The target is a protein of the nuclear transport factor 2 family from Bacteroidota, and the sequence here may be just one domain of it. The site combines a helical face, carrying several hydrophobic side chains, with neighbouring strands and loops. Our binder is a nanobody of 115 residues.

Target sequence: MDKRAIAEAFSTGNFEPCLPYVTQETIWNTPGEQYLTGKGEIEAFCRTIAAYFASVTTDFRQLGVIEDDSGVAINGTAEFIRDGQLVSRASSCDVYRFDESNRIISIHSYCITERETPMSKKQPA

Starting nanobody: QVQLQESGGGLVQAGGSLRLSCAASGSVYDDDLWTWYRQAPGKQREWVATMLNEENISYASSVEGRFTLSRDNAKNTVYLQMNSLKPEDTAVYYCNLRTPAGSYWGQGTQVTVSS

Predicted structure:
Amino acid sequence: MDKRAIAEAFSTGNFEPCLPYVTQETIWNTPGEQYLTGKGEIEAFCRTIAAYFASVTTDFRQLGVIEDDSGVAINGTAEFIRDGQLVSRASSCDVYRFDESNRIISIHSYCITERETPMSKKQPA
Amino acid sequence: QVQLQESGGGLVQAGGSLRLSCAASGSVYDDDLWTWYRQAPGKQREWVATMLNEENISYASSVEGRFTLSRDNAKNTVYLQMNSLKPEDTAVYYCNLRTPAGSYWGQGTQVTVSS
């Protein structure tokens, strides 16, 4: 897979094809939430979070991709749906750095949940 | 809206055990994602263990075999049983609940393992 394909798969929660590109030096930093280092930790976390994403409905929309010889940045939005109802929206940016062999050096994930009141609270009684 | 409260931290000698609890108030679904993190002074917050359900639990390699994550659905509480504790396990331990509505954090509980 090329760098952009790896990044797009990872950002959409399709982790399995990405795991061969994760190394013992790979970091995955979600500021204010988590910091994972190394293939073992990232694989273990990805396995459980993938099951979570399969259990909920997510409408992810990629807004843009910026890439150069060593990196990819992907921004997008996601709508989270439970029991047929929109629960929340988030804006995201994932920044990927790669070595010359397309191994992942780092993933920095920024996710901002919109502060909007749920739609049912905005409607008059 | 969910509020989380950790408890069970304290001082323990190396080789000892502690059991941390994280109790949720508010609506929690059986498929919401429970995670324990820890943060030592001057270090990044580190992943410890994640549970979706009793069939889907993952642990960081540094704690696997020593820590066990479990839950009591009647009490909306998850537990982290920590055995064979080492000085390297010294940290503030944080509980996190990830839901489609957002991510919720407890205040943290201090675990100190003396040699």

Numbering runs sequentially along each chain, without an antibody scheme. Every structure is computed, and every binding outcome is inferred from those models, with nothing measured. Each variant is built on, and compared with, the best design so far, which we call the template.

## Positions 57 and 98

We begin with I to T at position 57 and R to F at position 98. The binder's I57 only grazes target T48, while R98, in CDR3, forms a salt bridge with target E33 and rests against Y52. The modelled interaction is about unchanged, so the template stays. F98 keeps the Y52 contact without the salt bridge, suggesting that this charge pair is dispensable.

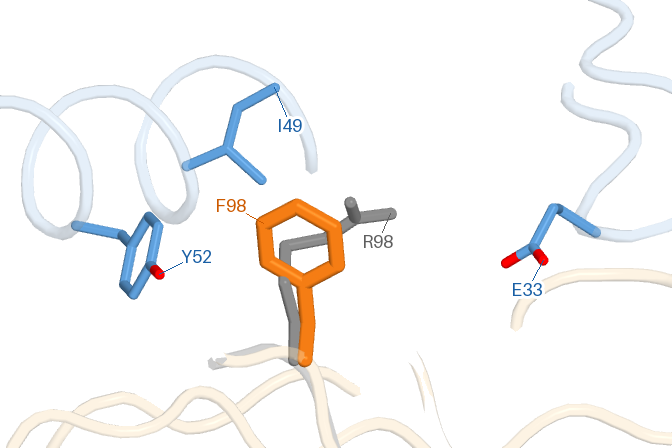
R to F at position 98 near target E33, I49 and Y52, with the old side chain gray, the new one orange and target residues blue. Here and below, any dashes link polar atoms that lie close in one sampled model; some don't hold up in repeat predictions, and the text doesn't count them.

## Position 29

Now take Y to N at position 29, where the CDR1 tyrosine lies against target R82. Predicted binding holds level, and we keep the template. Asparagine still reaches R82, although the binder's D31 loses its salt bridge there. An aromatic ring seems optional here.

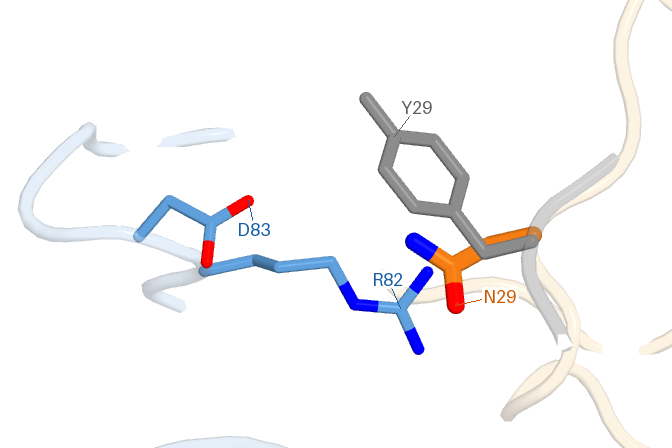
Y to N at position 29, beside target R82 and D83.

## Positions 58, 98 and 103

This variant combines S to W at position 58, R to Y at position 98 and S to R at position 103. S58 hydrogen bonds to target T48 and the backbone of A44, R98 meets E33 and Y52, and S103 brushes E33. Together they are predicted to impair binding severely. No reliable docked arrangement emerges, so we cannot single out a cause.

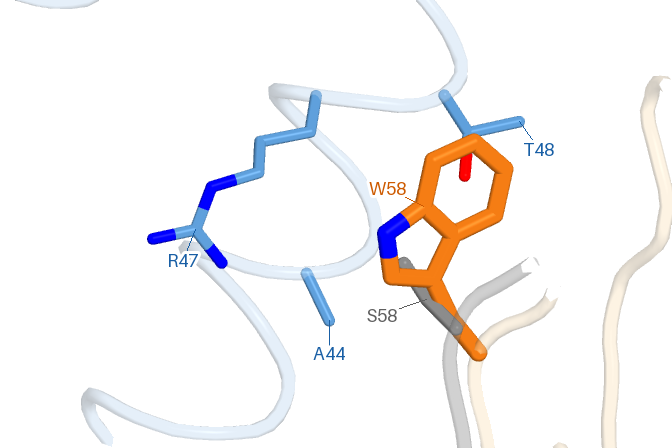
S to W at position 58, with target A44, R47 and T48.

## Position 33

Consider L to I at position 33, a CDR1 leucine that leans on target Y52. The substitution is predicted to destabilize the complex greatly, and the model cannot place the nanobody with confidence. Isoleucine is equally hydrophobic but branches closer to the backbone, so shape probably matters here.

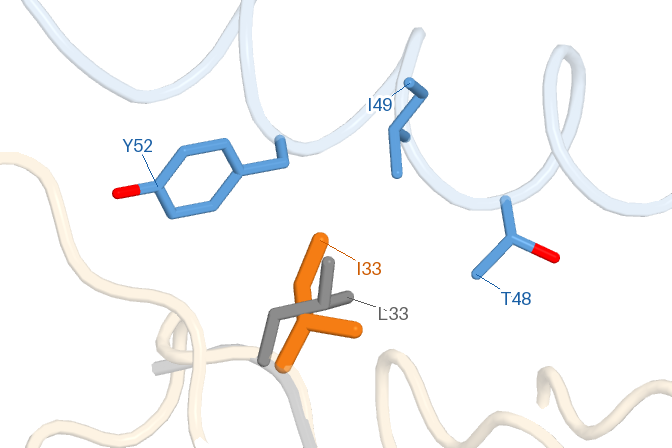
L to I at position 33, near target T48, I49 and Y52.

## Position 32

D to N at position 32 alters an aspartate that forms a salt bridge with target R82. The modelled interaction gets weaker. N32 makes no consistent contact, and the binder's P100 also loses touch with R82. Since the two side chains are nearly the same size, the missing charge is a likely contributor.

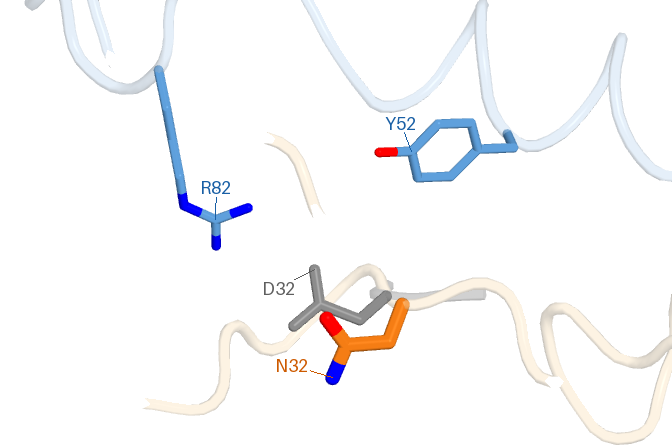
D to N at position 32, with target Y52 and R82.

## Positions 32 and 50

Here we pair D to Y at position 32 with T to I at position 50. D32 has its salt bridge to target R82, and T50 sits against T48. Predicted binding barely moves, and the template stands. Y32 only skims R82, but I50 spreads across target F45, T48 and I49. That hydrophobic contact may offset the lost salt bridge.

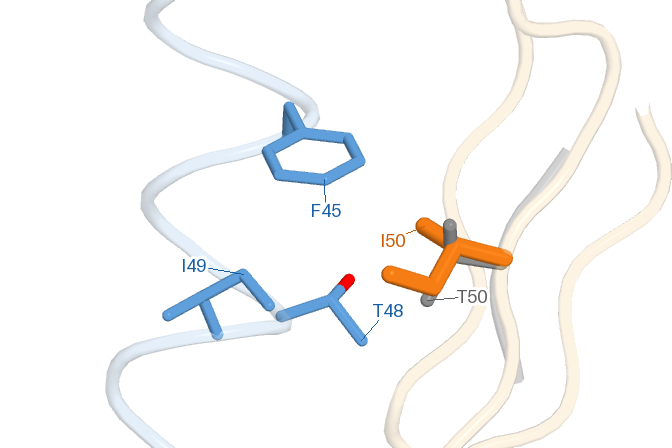
T to I at position 50, facing target F45, T48 and I49.

## Positions 31, 56 and 98

Next come D to R at position 31, N to M at position 56 and R to L at position 98. D31 pairs with target R82, N56 lightly touches R47, T48 and A51, and R98 engages E33 and Y52. The combination is predicted to improve binding and becomes the template. R31 now lies against target S55, M56 remains peripheral, and L98 keeps the Y52 contact, while the binder's P100 gains V56. Leucine may suit this nonpolar patch, but the credit belongs to the set.

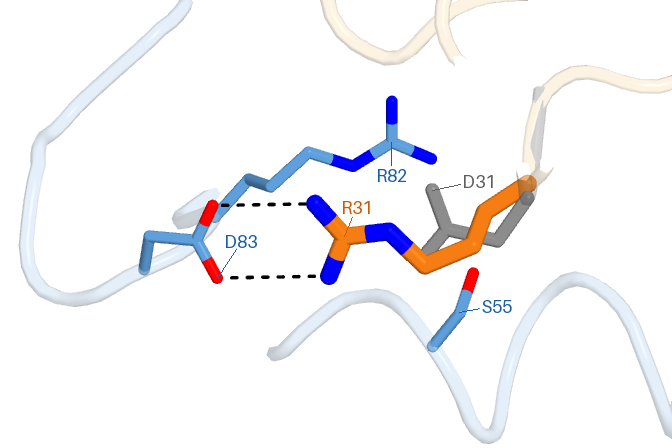
D to R at position 31, near target S55, R82 and D83.

## Positions 31, 98 and 99

We try R to D at position 31, L to F at position 98 and T to G at position 99. R31 contacts target S55, L98 rests on Y52, and T99 grazes that same ring. The modelled interaction gets much weaker. D31 recovers its R82 salt bridge and hydrogen bonds to S55, yet F98 hardly reaches Y52 and P100 loses V56. Glycine may loosen CDR3, though no variant tests it alone.

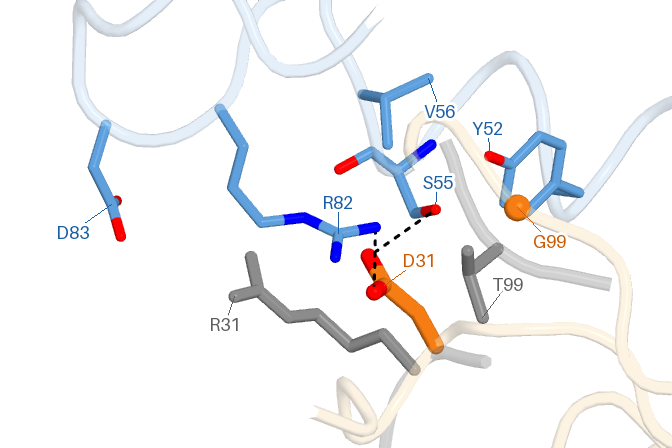
R to D at position 31 and T to G at position 99, with target Y52, S55, V56, R82 and D83.

## Positions 33, 57 and 98

This variant carries L to T at position 33, I to F at position 57 and L to F at position 98. Both leucines contact target Y52, whereas I57 has no regular partner. The complex is predicted to be strongly destabilized, with no dependable binding geometry. Threonine branches like isoleucine, so position 33 is a plausible suspect among the three.

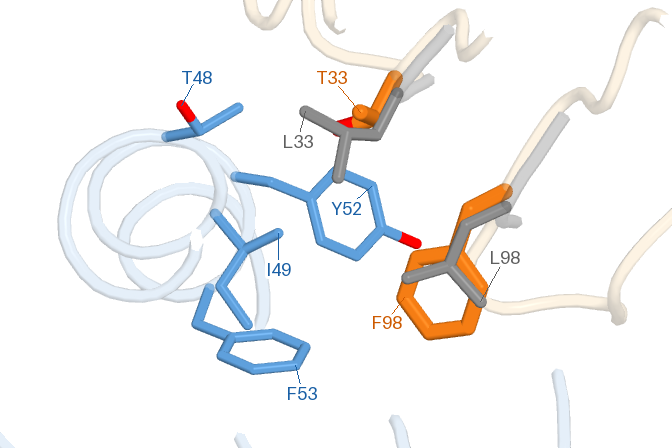
L to F at position 98 and L to T at position 33, near target T48, I49, Y52 and F53.

## Position 52

In CDR2, L to F at position 52 replaces a leucine lying against target A51 and Y52. This is predicted to stabilize the complex, and we carry it forward. Phenylalanine keeps both contacts and extends to S55, presumably covering more of the helix.

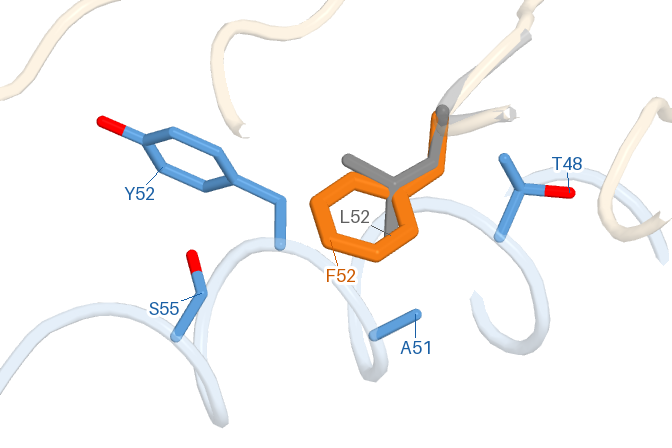
L to F at position 52, along target T48, A51, Y52 and S55.

## Position 100

P to S at position 100 changes a CDR3 proline that nestles among target V56, R82 and V87, with a backbone hydrogen bond to S88. The substitution is predicted to impair binding sharply, leaving the nanobody's placement uncertain. Proline probably supplies both a nonpolar surface and a restrained backbone, which serine cannot match.

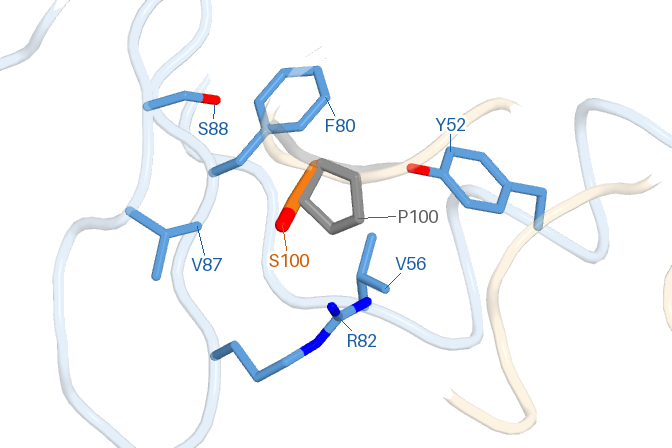
P to S at position 100, among target Y52, V56, F80, R82, V87 and S88.

## Positions 50 and 52

Now we combine T to A at position 50 with F to A at position 52. T50 touches target T48, and F52 covers A51, Y52 and S55. The modelled interaction gets stronger, making this the template. A50 meets target F45, and A52 meets T48 and A51. The binder's M56 gains T48 and P100 gains Y52, although R31 gives up contacts with R82 and D83. Shrinking both side chains may let the helix settle closer, a different fit from the one phenylalanine offered.

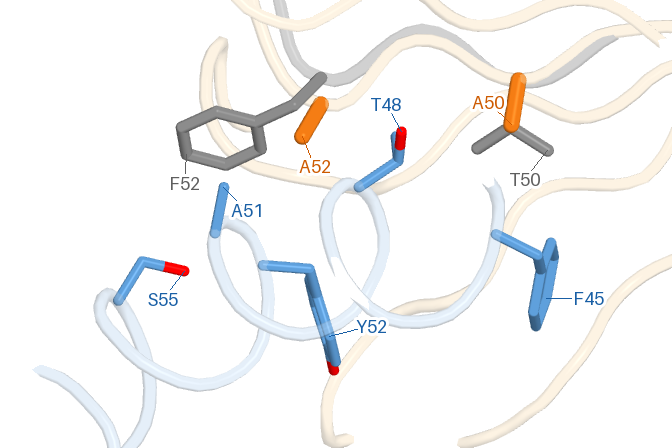
F to A at position 52 and T to A at position 50, with target F45, T48, A51, Y52 and S55.

## Position 58

Take S to Y at position 58, where serine touches target A44 and hydrogen bonds to T48. Tyrosine is predicted to impair binding, so serine stays. The ring reaches A44, R47 and T48, but the hydrogen bond disappears, and the binder's A50 and M56 lose their contacts with F45 and T48, respectively. Its bulk may push CDR2 away.

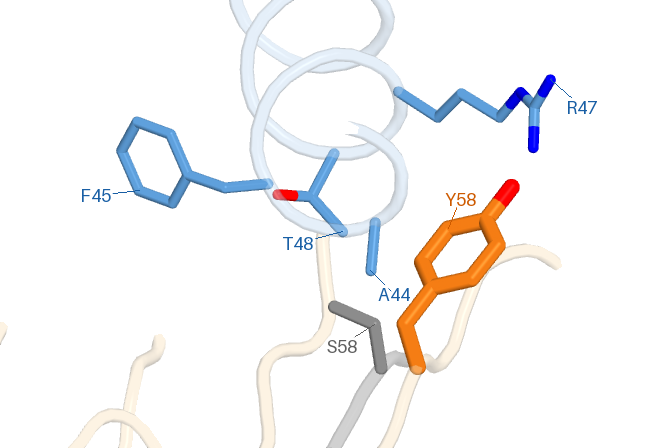
S to Y at position 58, beside target A44, F45, R47 and T48.

## Positions 33 and 58

Here L to T at position 33 accompanies S to A at position 58. L33 now contacts both target I49 and Y52, and S58 has its A44 contact and T48 hydrogen bond. The pair is predicted to destabilize the complex greatly. T33 only brushes the helix, A58 cannot make the side-chain hydrogen bond, and the binder's A50, A52 and M56 all lose contacts. Either substitution could be responsible.

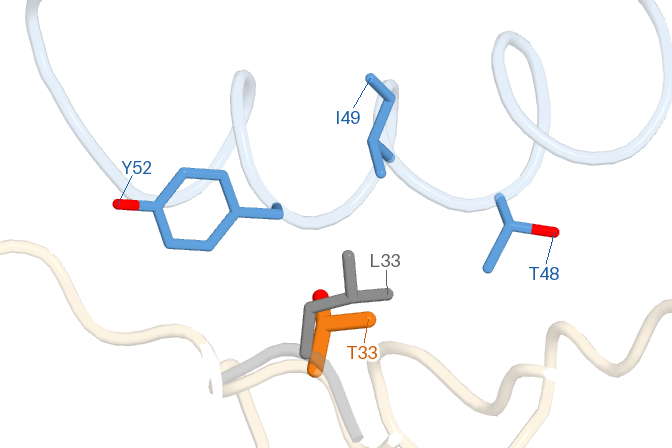
L to T at position 33, near target T48, I49 and Y52.

## Position 52 again

A to D at position 52 changes the alanine that sits against target T48 and A51. The modelled interaction gets far weaker. D52 finds no lasting contact, and the binder's L33, W47 and A50 each lose a partner. This spot accepts nonpolar residues of several sizes, so the likely problem is a charge with nothing to pair with.

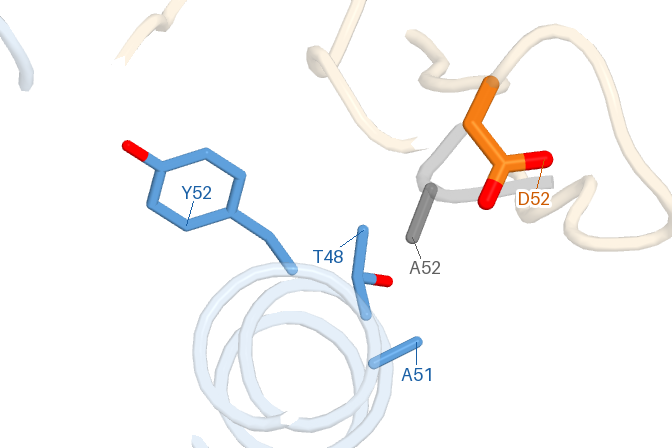
A to D at position 52, facing target T48, A51 and Y52.

## Position 29 again

Y to F at position 29 removes the hydroxyl from the ring lying against target R82. Predicted binding is essentially the same, and the template is retained. F29 preserves the contact, so the hydroxyl appears to contribute little.

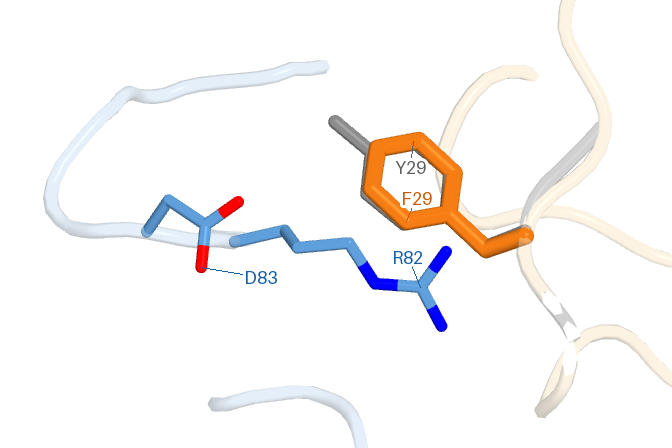
Y to F at position 29, with target R82 and D83.

## What this target wants

The best design overall carries five substitutions: D to R at position 31, T to A at position 50, L to A at position 52, N to M at position 56 and R to L at position 98. It is predicted to bind far better than the start, with a confidently modelled interface.

Final nanobody: QVQLQESGGGLVQAGGSLRLSCAASGSVYDRDLWTWYRQAPGKQREWVAAMANEEMISYASSVEGRFTLSRDNAKNTVYLQMNSLKPEDTAVYYCNLLTPAGSYWGQGTQVTVSS

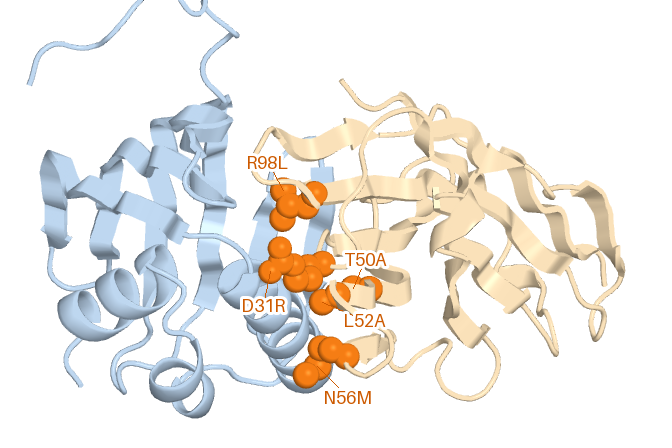
The whole final complex, with the target pale blue, the binder pale orange and side chains that differ from the start as orange spheres.

The predictions favor a close, largely nonpolar fit around the target helix. On the binder, that means leucine at 33 against target I49 and Y52, and proline at 100 reaching Y52, V56, R82 and V87. L98 shares the I49 and Y52 patch, though its benefit is seen only together with R31 and M56. Positions 50 and 52 do best as a pair of alanines. Framework residues Y37, Q44, W47 and W105, never varied, extend the interface over target E33 to L36, E41 and F45.

Among polar contacts, the models favor a small hydrogen-bonding serine at 58 for target T48 and an aspartate at 32 for R82. The salt bridges originally made by positions 31 and 98 appear expendable, and position 29 is tolerant. The predictions argue against branching next to the backbone at 33, a negative charge at 52, a bulky ring at 58 and trading the proline at 100 for serine.